# Fitting an antibody to a charged surface on a TrmB domain

How do you hold on to a surface where arginines, an aspartate and exposed hydrophobic side chains sit side by side? Charged groups give up water reluctantly, while their oily neighbours prefer to be covered. That was the problem posed by our target, an archaeal transcription regulator TrmB N-terminal domain-containing protein.

The target sequence: MSNPLGELVKALEKLSFKPSDVRIYSLLLERGGMRVSEIARELDLSARFVRDRLKVLLKRGFVRREIVEKGWVGYIYSAEKPEKVLKEFKSSILGEIERIEKMFTD

The starting antibody Fv: VH: QVQLVQSGAEVKKPGASVKVSCKGSGYTFINHGTHWVRQAPGQRLEWIGEIDLSADETKYNQKFKGRVTLTVDISASTAYMELSSLRSEDTAVYYCARLGHTDSLDIWGQGTLVTVSS VL: DVVMTQSPLSLPVTPGEPASISCRSSQSLVAEDFYTVLNWYLQKPGQSPQLLIYGASNRDSGVPDRFSGSGSGTDFTLKISRVEAEDVGVYYCMQSFQTPSTFGQGTKVEIK

The predicted pose of the binder on its target:
Amino acid sequence: MSNPLGELVKALEKLSFKPSDVRIYSLLLERGGMRVSEIARELDLSARFVRDRLKVLLKRGFVRREIVEKGWVGYIYSAEKPEKVLKEFKSSILGEIERIEKMFTD
Amino acid sequence: QVQLVQSGAEVKKPGASVKVSCKGSGYTFINHGTHWVRQAPGQRLEWIGEIDLSADETKYNQKFKGRVTLTVDISASTAYMELSSLRSEDTAVYYCARLGHTDSLDIWGQGTLVTVSS
Amino acid sequence: DVVMTQSPLSLPVTPGEPASISCRSSQSLVAEDFYTVLNWYLQKPGQSPQLLIYGASNRDSGVPDRFSGSGSGTDFTLKISRVEAEDVGVYYCMQSFQTPSTFGQGTKVEIK
């Protein structure tokens, strides 16, 4: 039914990072909480691209966000601690490996 | 300095194609999407489409479906817009613009006049 | 398509007087992260458009503080507190909330 080799490629793509993801996370570790436009300016990236990458990083547990309501409403993004990030990443990798292994044993 | 420089004016006959170039400098080209906007004489600005290789996105205004192709040449930091099956109503100034740090078109090219006449 | 409606379409002003331009969208422009995807541009005679205001209310770098944007949801306003000769041209609001991005009709500001 499904192509196991094709599923392996998809899993590797899920686990991969864009170079910008590392740059965003590192910047947030260094500077603390930042807005999308501030991150975009510091890294010379478009705001749309940064927002899209932050959604990925948020979903994967690498960053957190909080609402700020001081004359405007918006999110401030912060890096999660490296220890927590590593734990989440290992869990993700192991989960994908297990899923792919089940496909090959059939 | 950040700038976009477009290719020169073109005169075309109906049914032909035109390819406008847009060279970016002063910024990391692949980090920003490039948008295309046109303005027919006396008319409002009209969005044609966008291409952003970093986001793997190419989007077109449905009005131009099938006639517009957006591409980039990364090594030359140049975006291209090709418009085929030209009609007289395609006579316009064509602009490229960069999607900036604030989700806005913050840098615009100088514009390229494309004239379609029989 | 999101329809953008500007008023007035023509705005003759005396130098030193204020100007106000309205822009209304056919649907809300507020994204899930509360950012309003509404920008204002000025096209001076014979020039390319230039960004004035992003996110409804934020001035772009180098834009004089006599320009201000306001509004949310579907109703937006650009104000010039004291019009100068260099401010003549056509002002456009633009939404990028939905594809295709769309512009208002433009408001021609000119010295009377």

All structures here were predicted, and every binding outcome was computed from them, not measured. H: and L: mark the antibody's heavy and light chains, each numbered sequentially, and target residues have no prefix. Each candidate was built on, and compared with, the best design so far, which we'll call the baseline.

## L:E32->T

Predicted affinity following L:E32->T turned out lower. In CDR-L1, the glutamate had only grazed K55, R65 and Y75. The threonine candidate gave no reliable pose, so contacts could not explain the drop, though negative charge may have helped near those basic residues. The glutamate stayed.

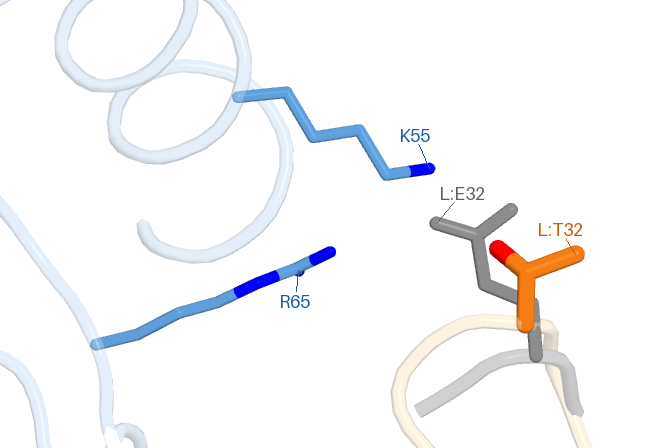
L:E32->T near K55 and R65, with the old side chain gray, the new one orange and target residues blue. These views use one predicted model apiece and draw its polar contacts as dashes; the discussion ignores those that don't recur across predictions.

## H:S54->M/H:H101->T

From what the model said, H:S54->M/H:H101->T likely enhanced binding greatly. In CDR-H2, methionine lay against F49, as serine had. In CDR-H3, threonine gave up histidine's hydrogen bond to D44, kept the packing against A40, R41 and D44, and added L45. It also took over from H:G100 a backbone hydrogen bond with A47, while H:D103 gained its own bond to the A47 backbone.

The loop may have seated better, but this candidate alone could not divide the credit. Both swaps entered the baseline.

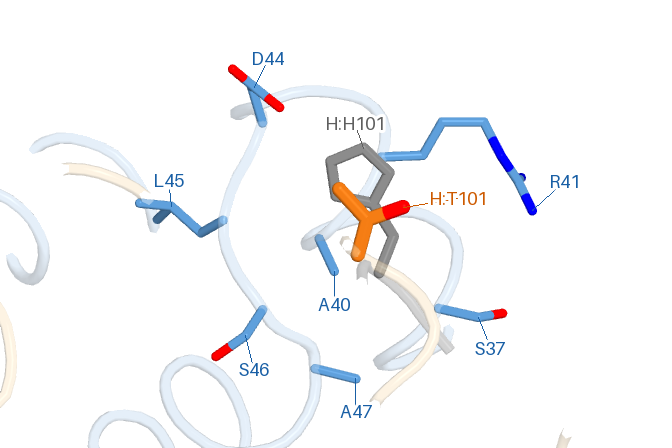
H:H101->T among A40, R41, D44, L45 and A47.

## H:G33->S

With H:G33->S, the binder was predicted to grip the target better. This CDR-H1 glycine had made no consistent contact, whereas serine just reached R48. A small hydroxyl plausibly offered the arginine a polar partner without crowding it. The serine was carried forward.

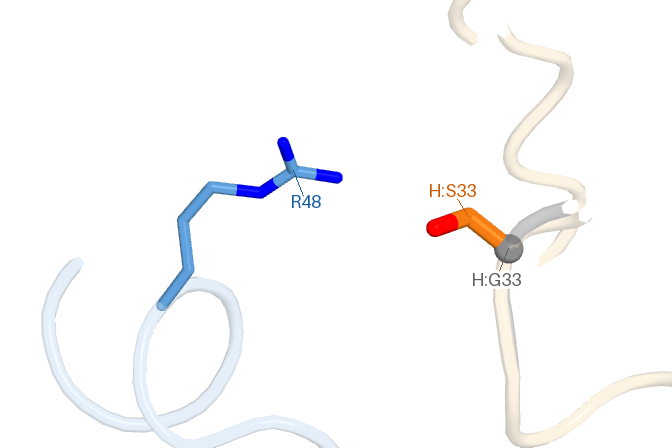
H:G33->S beside R48.

## L:S101->F

As for L:S101->F, the modelled binder held the target more tightly. The CDR-L3 serine had no lasting contact, and phenylalanine only brushed R48. Elsewhere, though, L:A31 settled against R51, L:D33 met V36, and H:K59 no longer held its positive charge near R48. The benefit may therefore have been indirect. This became the baseline.

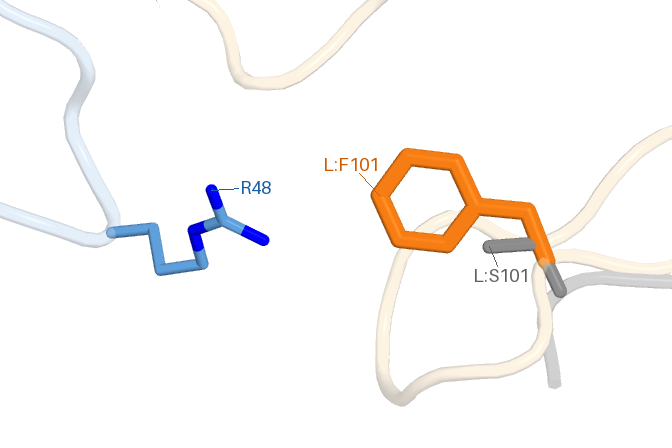
L:S101->F near R48.

## H:M54->V

Computed affinity after H:M54->V was essentially unchanged. Methionine by now touched both L45 and F49, while the shorter valine reached only F49. Hydrophobic contact with the aromatic ring seemed to be enough. The baseline kept methionine.

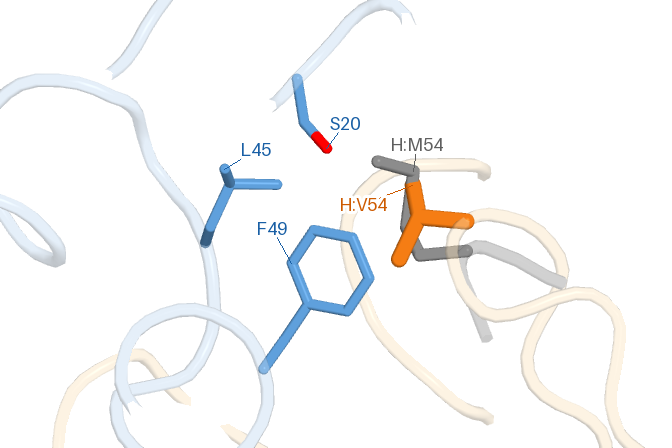
H:M54->V with S20, L45 and F49.

## H:T101->Y

According to the model, H:T101->Y likely diminished binding sharply. Tyrosine still lay against A40, R41, D44 and L45, and it hydrogen-bonded to D44, as H:T28 now did too. But the backbone bond with A47 disappeared, and H:L99 left S46. The bulky ring probably shifted the loop at a cost that new hydrogen bonds could not repay. Threonine stayed.

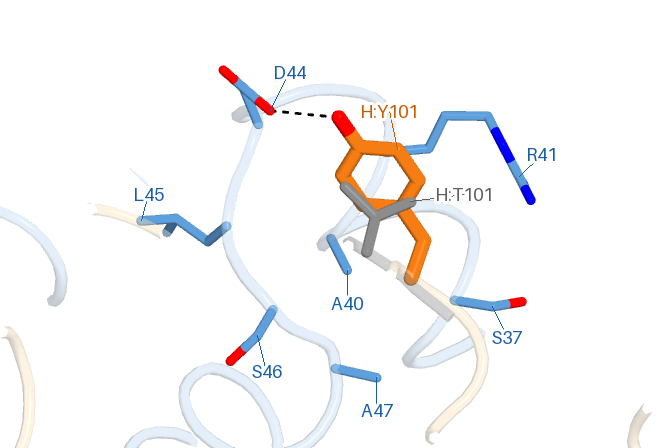
H:T101->Y among A40, R41, D44, L45 and A47.

## H:T101->S

With H:T101->S, the predicted grip was far worse. Serine retained only the packing on A40 and lost the backbone bond with A47. Notice that serine is threonine minus a methyl group. Being small and polar was apparently insufficient, and the branch may have both filled space and steadied the backbone. The swap was dropped.

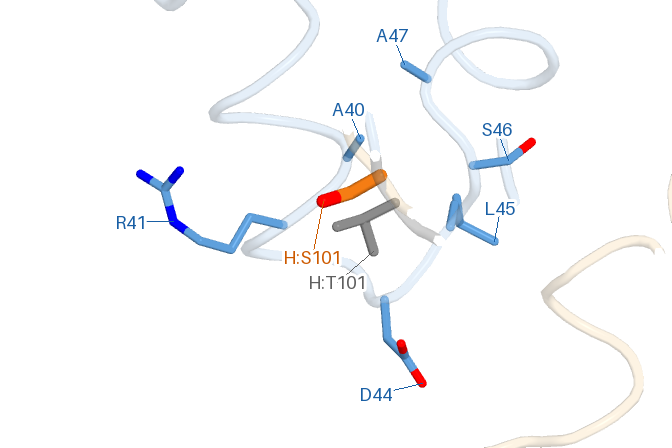
H:T101->S with A40, R41, D44, L45 and A47.

## H:N31->H/H:L99->V

Turning to H:N31->H/H:L99->V, this candidate was modelled as binding much more loosely. In CDR-H1, histidine preserved asparagine's hydrogen bond to the D44 backbone and its contact with L45. In CDR-H3, valine scarcely reached S46, where leucine had rested, and a hydrogen bond from H:S33 to R48 vanished. That cast suspicion on the shorter valine, although neither swap was tested alone. Neither was kept.

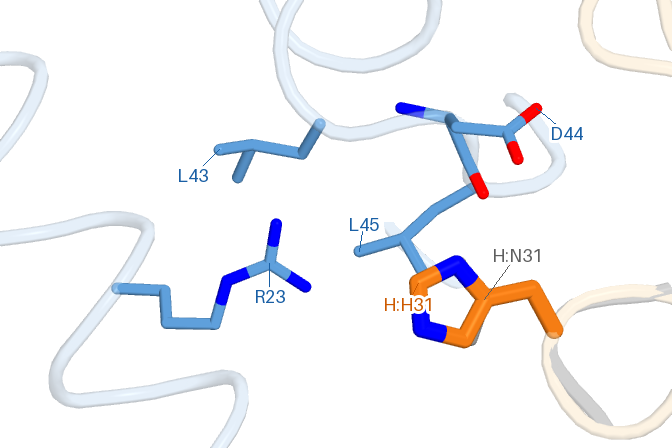
H:N31->H near L43, D44 and L45.

## H:D103->W

Predicted affinity following H:D103->W turned out far lower. This CDR-H3 aspartate had formed a salt bridge with R51 and hydrogen bonds to the backbone of A47 and R48. Tryptophan leaned on R48 and R51 but made none of those polar links. Backbone amides at the start of a helix welcome a carboxylate, which probably explained why bulk was a poor substitute. Aspartate remained.

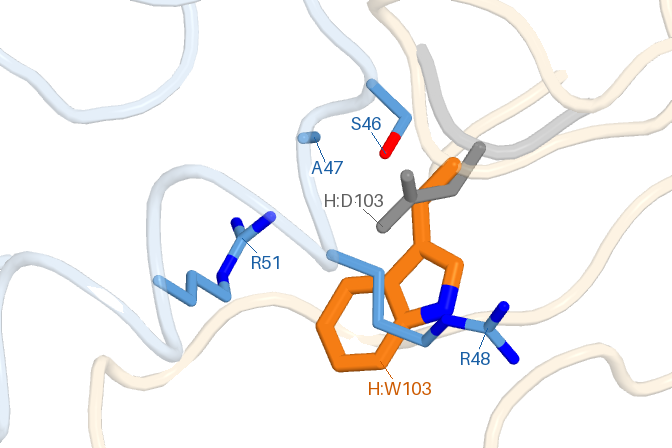
H:D103->W beside S46, A47, R48 and R51.

## H:H32->F/L:F34->G

The model indicated that H:H32->F/L:F34->G likely weakened binding severely. In CDR-H1, phenylalanine covered D44, L45 and S46 but could not replace histidine's hydrogen bond to D44. In CDR-L1, glycine removed the ring that had rested on V73, G74 and Y75, leaving only glancing contacts. Either loss, or both, could have been responsible. The baseline stood.

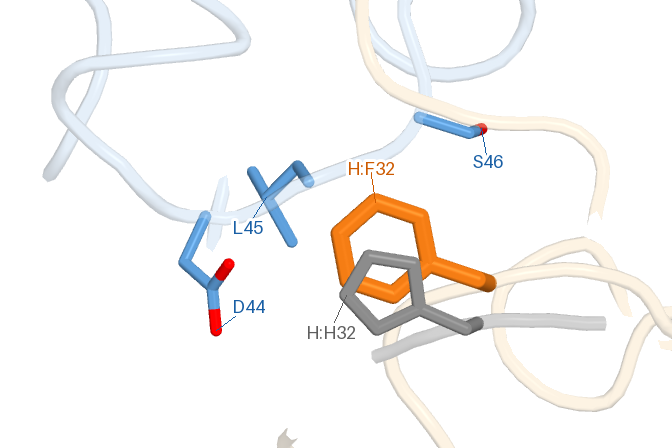
H:H32->F beside D44, L45 and S46.

## H:T101->H

With H:T101->H, the binder was expected to grip far worse. Restoring histidine recovered its hydrogen bond to D44 but sacrificed this position's L45 contact and backbone bond with A47. H:D103 lost its bond to A47 as well. This reversal isolated one half of the earlier double swap: threonine mattered in its own right, at least in this baseline, and it stayed.

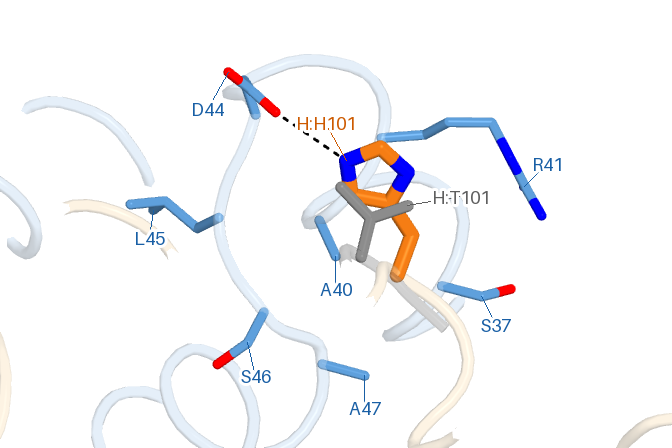
H:T101->H among A40, R41, D44, L45 and A47.

## H:N31->V/H:D103->Y

In the case of H:N31->V/H:D103->Y, computed binding was much looser. No trustworthy pose emerged, so we could reason only from the old contacts. Valine had no polar side chain to offer the D44 backbone, and tyrosine had no charge for R51. The result echoed the tryptophan swap without separating the two effects, and both were discarded.

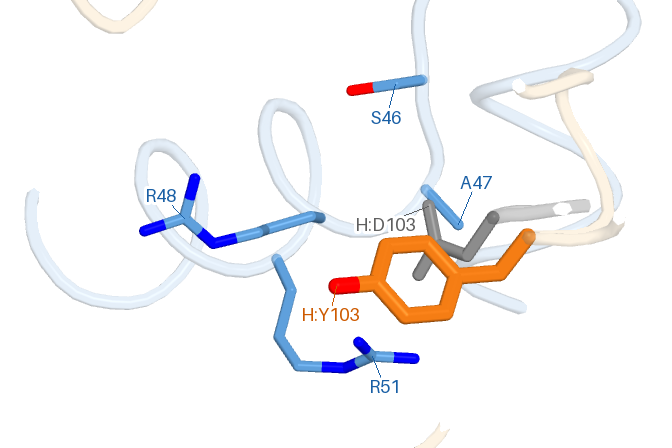
H:D103->Y with S46, A47, R48 and R51.

## L:E32->D

Modelled affinity after L:E32->D came out about the same. Glutamate had skimmed R51, K55, R65 and Y75, whereas aspartate met K55 and formed a salt bridge. Exposed ion pairs often gain little over contact with water. Taken with the threonine result, this suggested that charge mattered more than a particular pairing. Glutamate was retained.

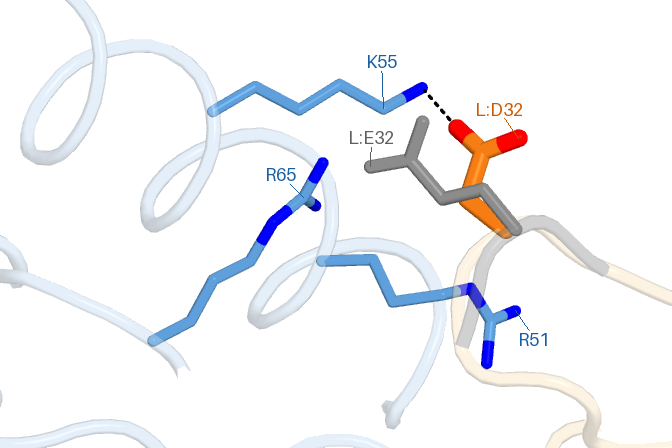
L:E32->D near R51, K55 and R65.

## L:Y35->F

From what the model said, L:Y35->F likely had no real effect on binding. Either ring at this CDR-L1 position made only faint contact with R51, so the hydroxyl seemed dispensable. The baseline kept tyrosine.

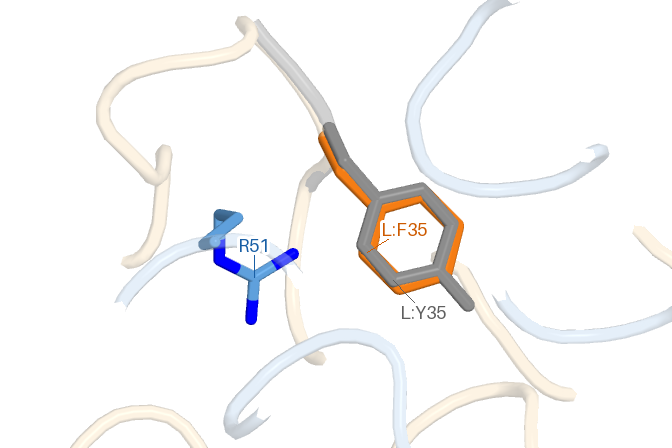
L:Y35->F beside R51.

## L:F101->M

With L:F101->M, the predicted grip stayed about the same. Methionine, like phenylalanine, merely brushed R48. Since serine had fared worse, hydrophobic bulk seemed to be the useful property, with or without a ring. Phenylalanine stayed.

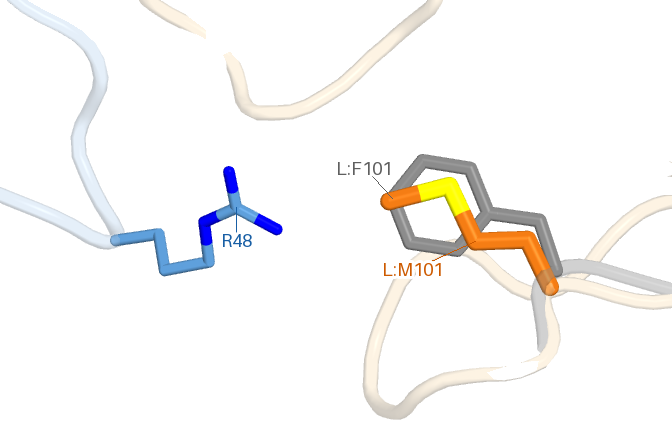
L:F101->M near R48.

## H:L99->Q

As for H:L99->Q, the binder was predicted to hold on far more loosely. Glutamine traded leucine's contact with S46 for a hydrogen bond to R48. But consider that arginine's other partners: it lost its hydrogen bond with H:S33 and its salt bridge with H:D52, and it again sat near the positive H:K59. One new bond had apparently disrupted a better network. Leucine was kept.

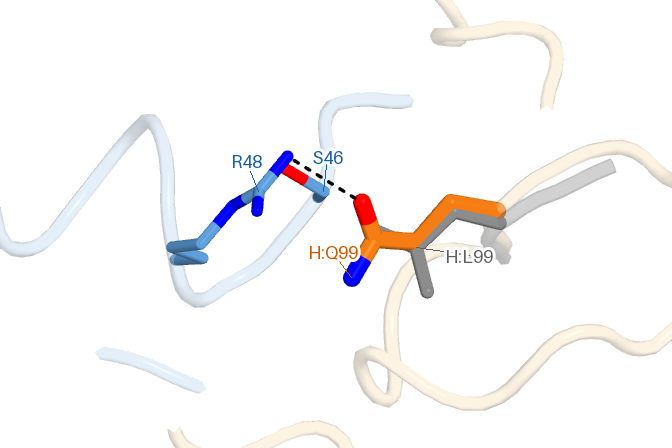
H:L99->Q with S46 and R48.

## L:D33->M

Computed affinity following L:D33->M turned out far lower. The CDR-L1 aspartate had touched V36 and formed a salt bridge with R51. Methionine lay against I67 instead, and R51 exchanged its contact with L:A31 for one with L:Y35. Neutral packing seemingly could not replace the charge pair, so the swap was rejected.

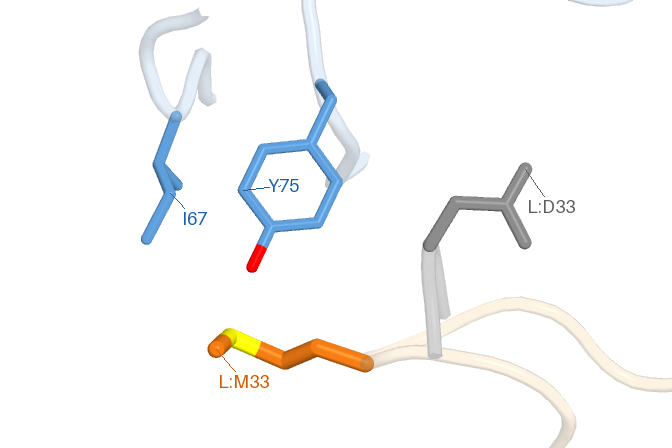
L:D33->M near I67 and Y75, with the old binder laid onto the new pose.

## The best design: H:G33->S/H:S54->M/H:H101->T/L:S101->F

The best candidate carried these four swaps. Its predicted binding was far better than that of the starting antibody, and its interface was modelled with confidence.

Its sequence: VH: QVQLVQSGAEVKKPGASVKVSCKGSGYTFINHSTHWVRQAPGQRLEWIGEIDLMADETKYNQKFKGRVTLTVDISASTAYMELSSLRSEDTAVYYCARLGTTDSLDIWGQGTLVTVSS VL: DVVMTQSPLSLPVTPGEPASISCRSSQSLVAEDFYTVLNWYLQKPGQSPQLLIYGASNRDSGVPDRFSGSGSGTDFTLKISRVEAEDVGVYYCMQSFQTPFTFGQGTKVEIK

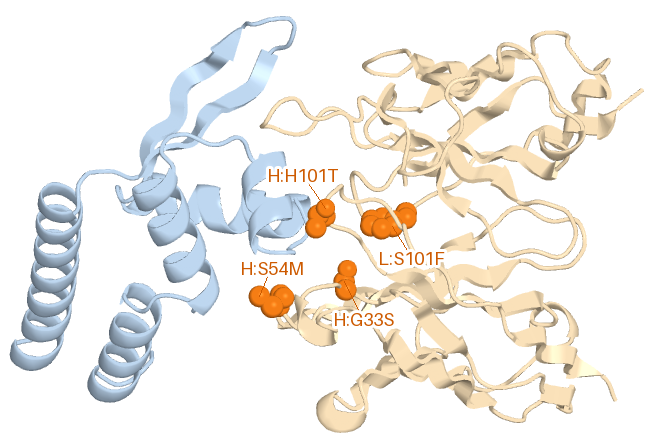
The whole final complex, with the target pale blue, the binder pale orange and side chains that differ from the start as orange spheres.

So what did this target want? First, the predictions favored carboxylates around its arginines. H:D103 and L:D33 paired with R51, and H:D103 also bonded to the helix backbone. H:E50 and H:D52 paired with R48, supported by the small hydroxyl of H:S33.

Second, they favored a close fit in CDR-H3: a compact, branched threonine at H:101 and leucine at H:99 against S46. Around that core, H:N31 and H:H32 hydrogen-bonded to D44, and L:F34 covered V73 through Y75, though none of these three was varied alone. There was more freedom at H:54 and L:101, where either hydrophobic residue tried would serve, at L:32, which accepted either acid, and at L:35, which accepted either ring.

The swaps to avoid, by these predictions, were those that removed an acid from R51, put a ring or an unbranched serine at H:101, or added a contact at the expense of the network around R48.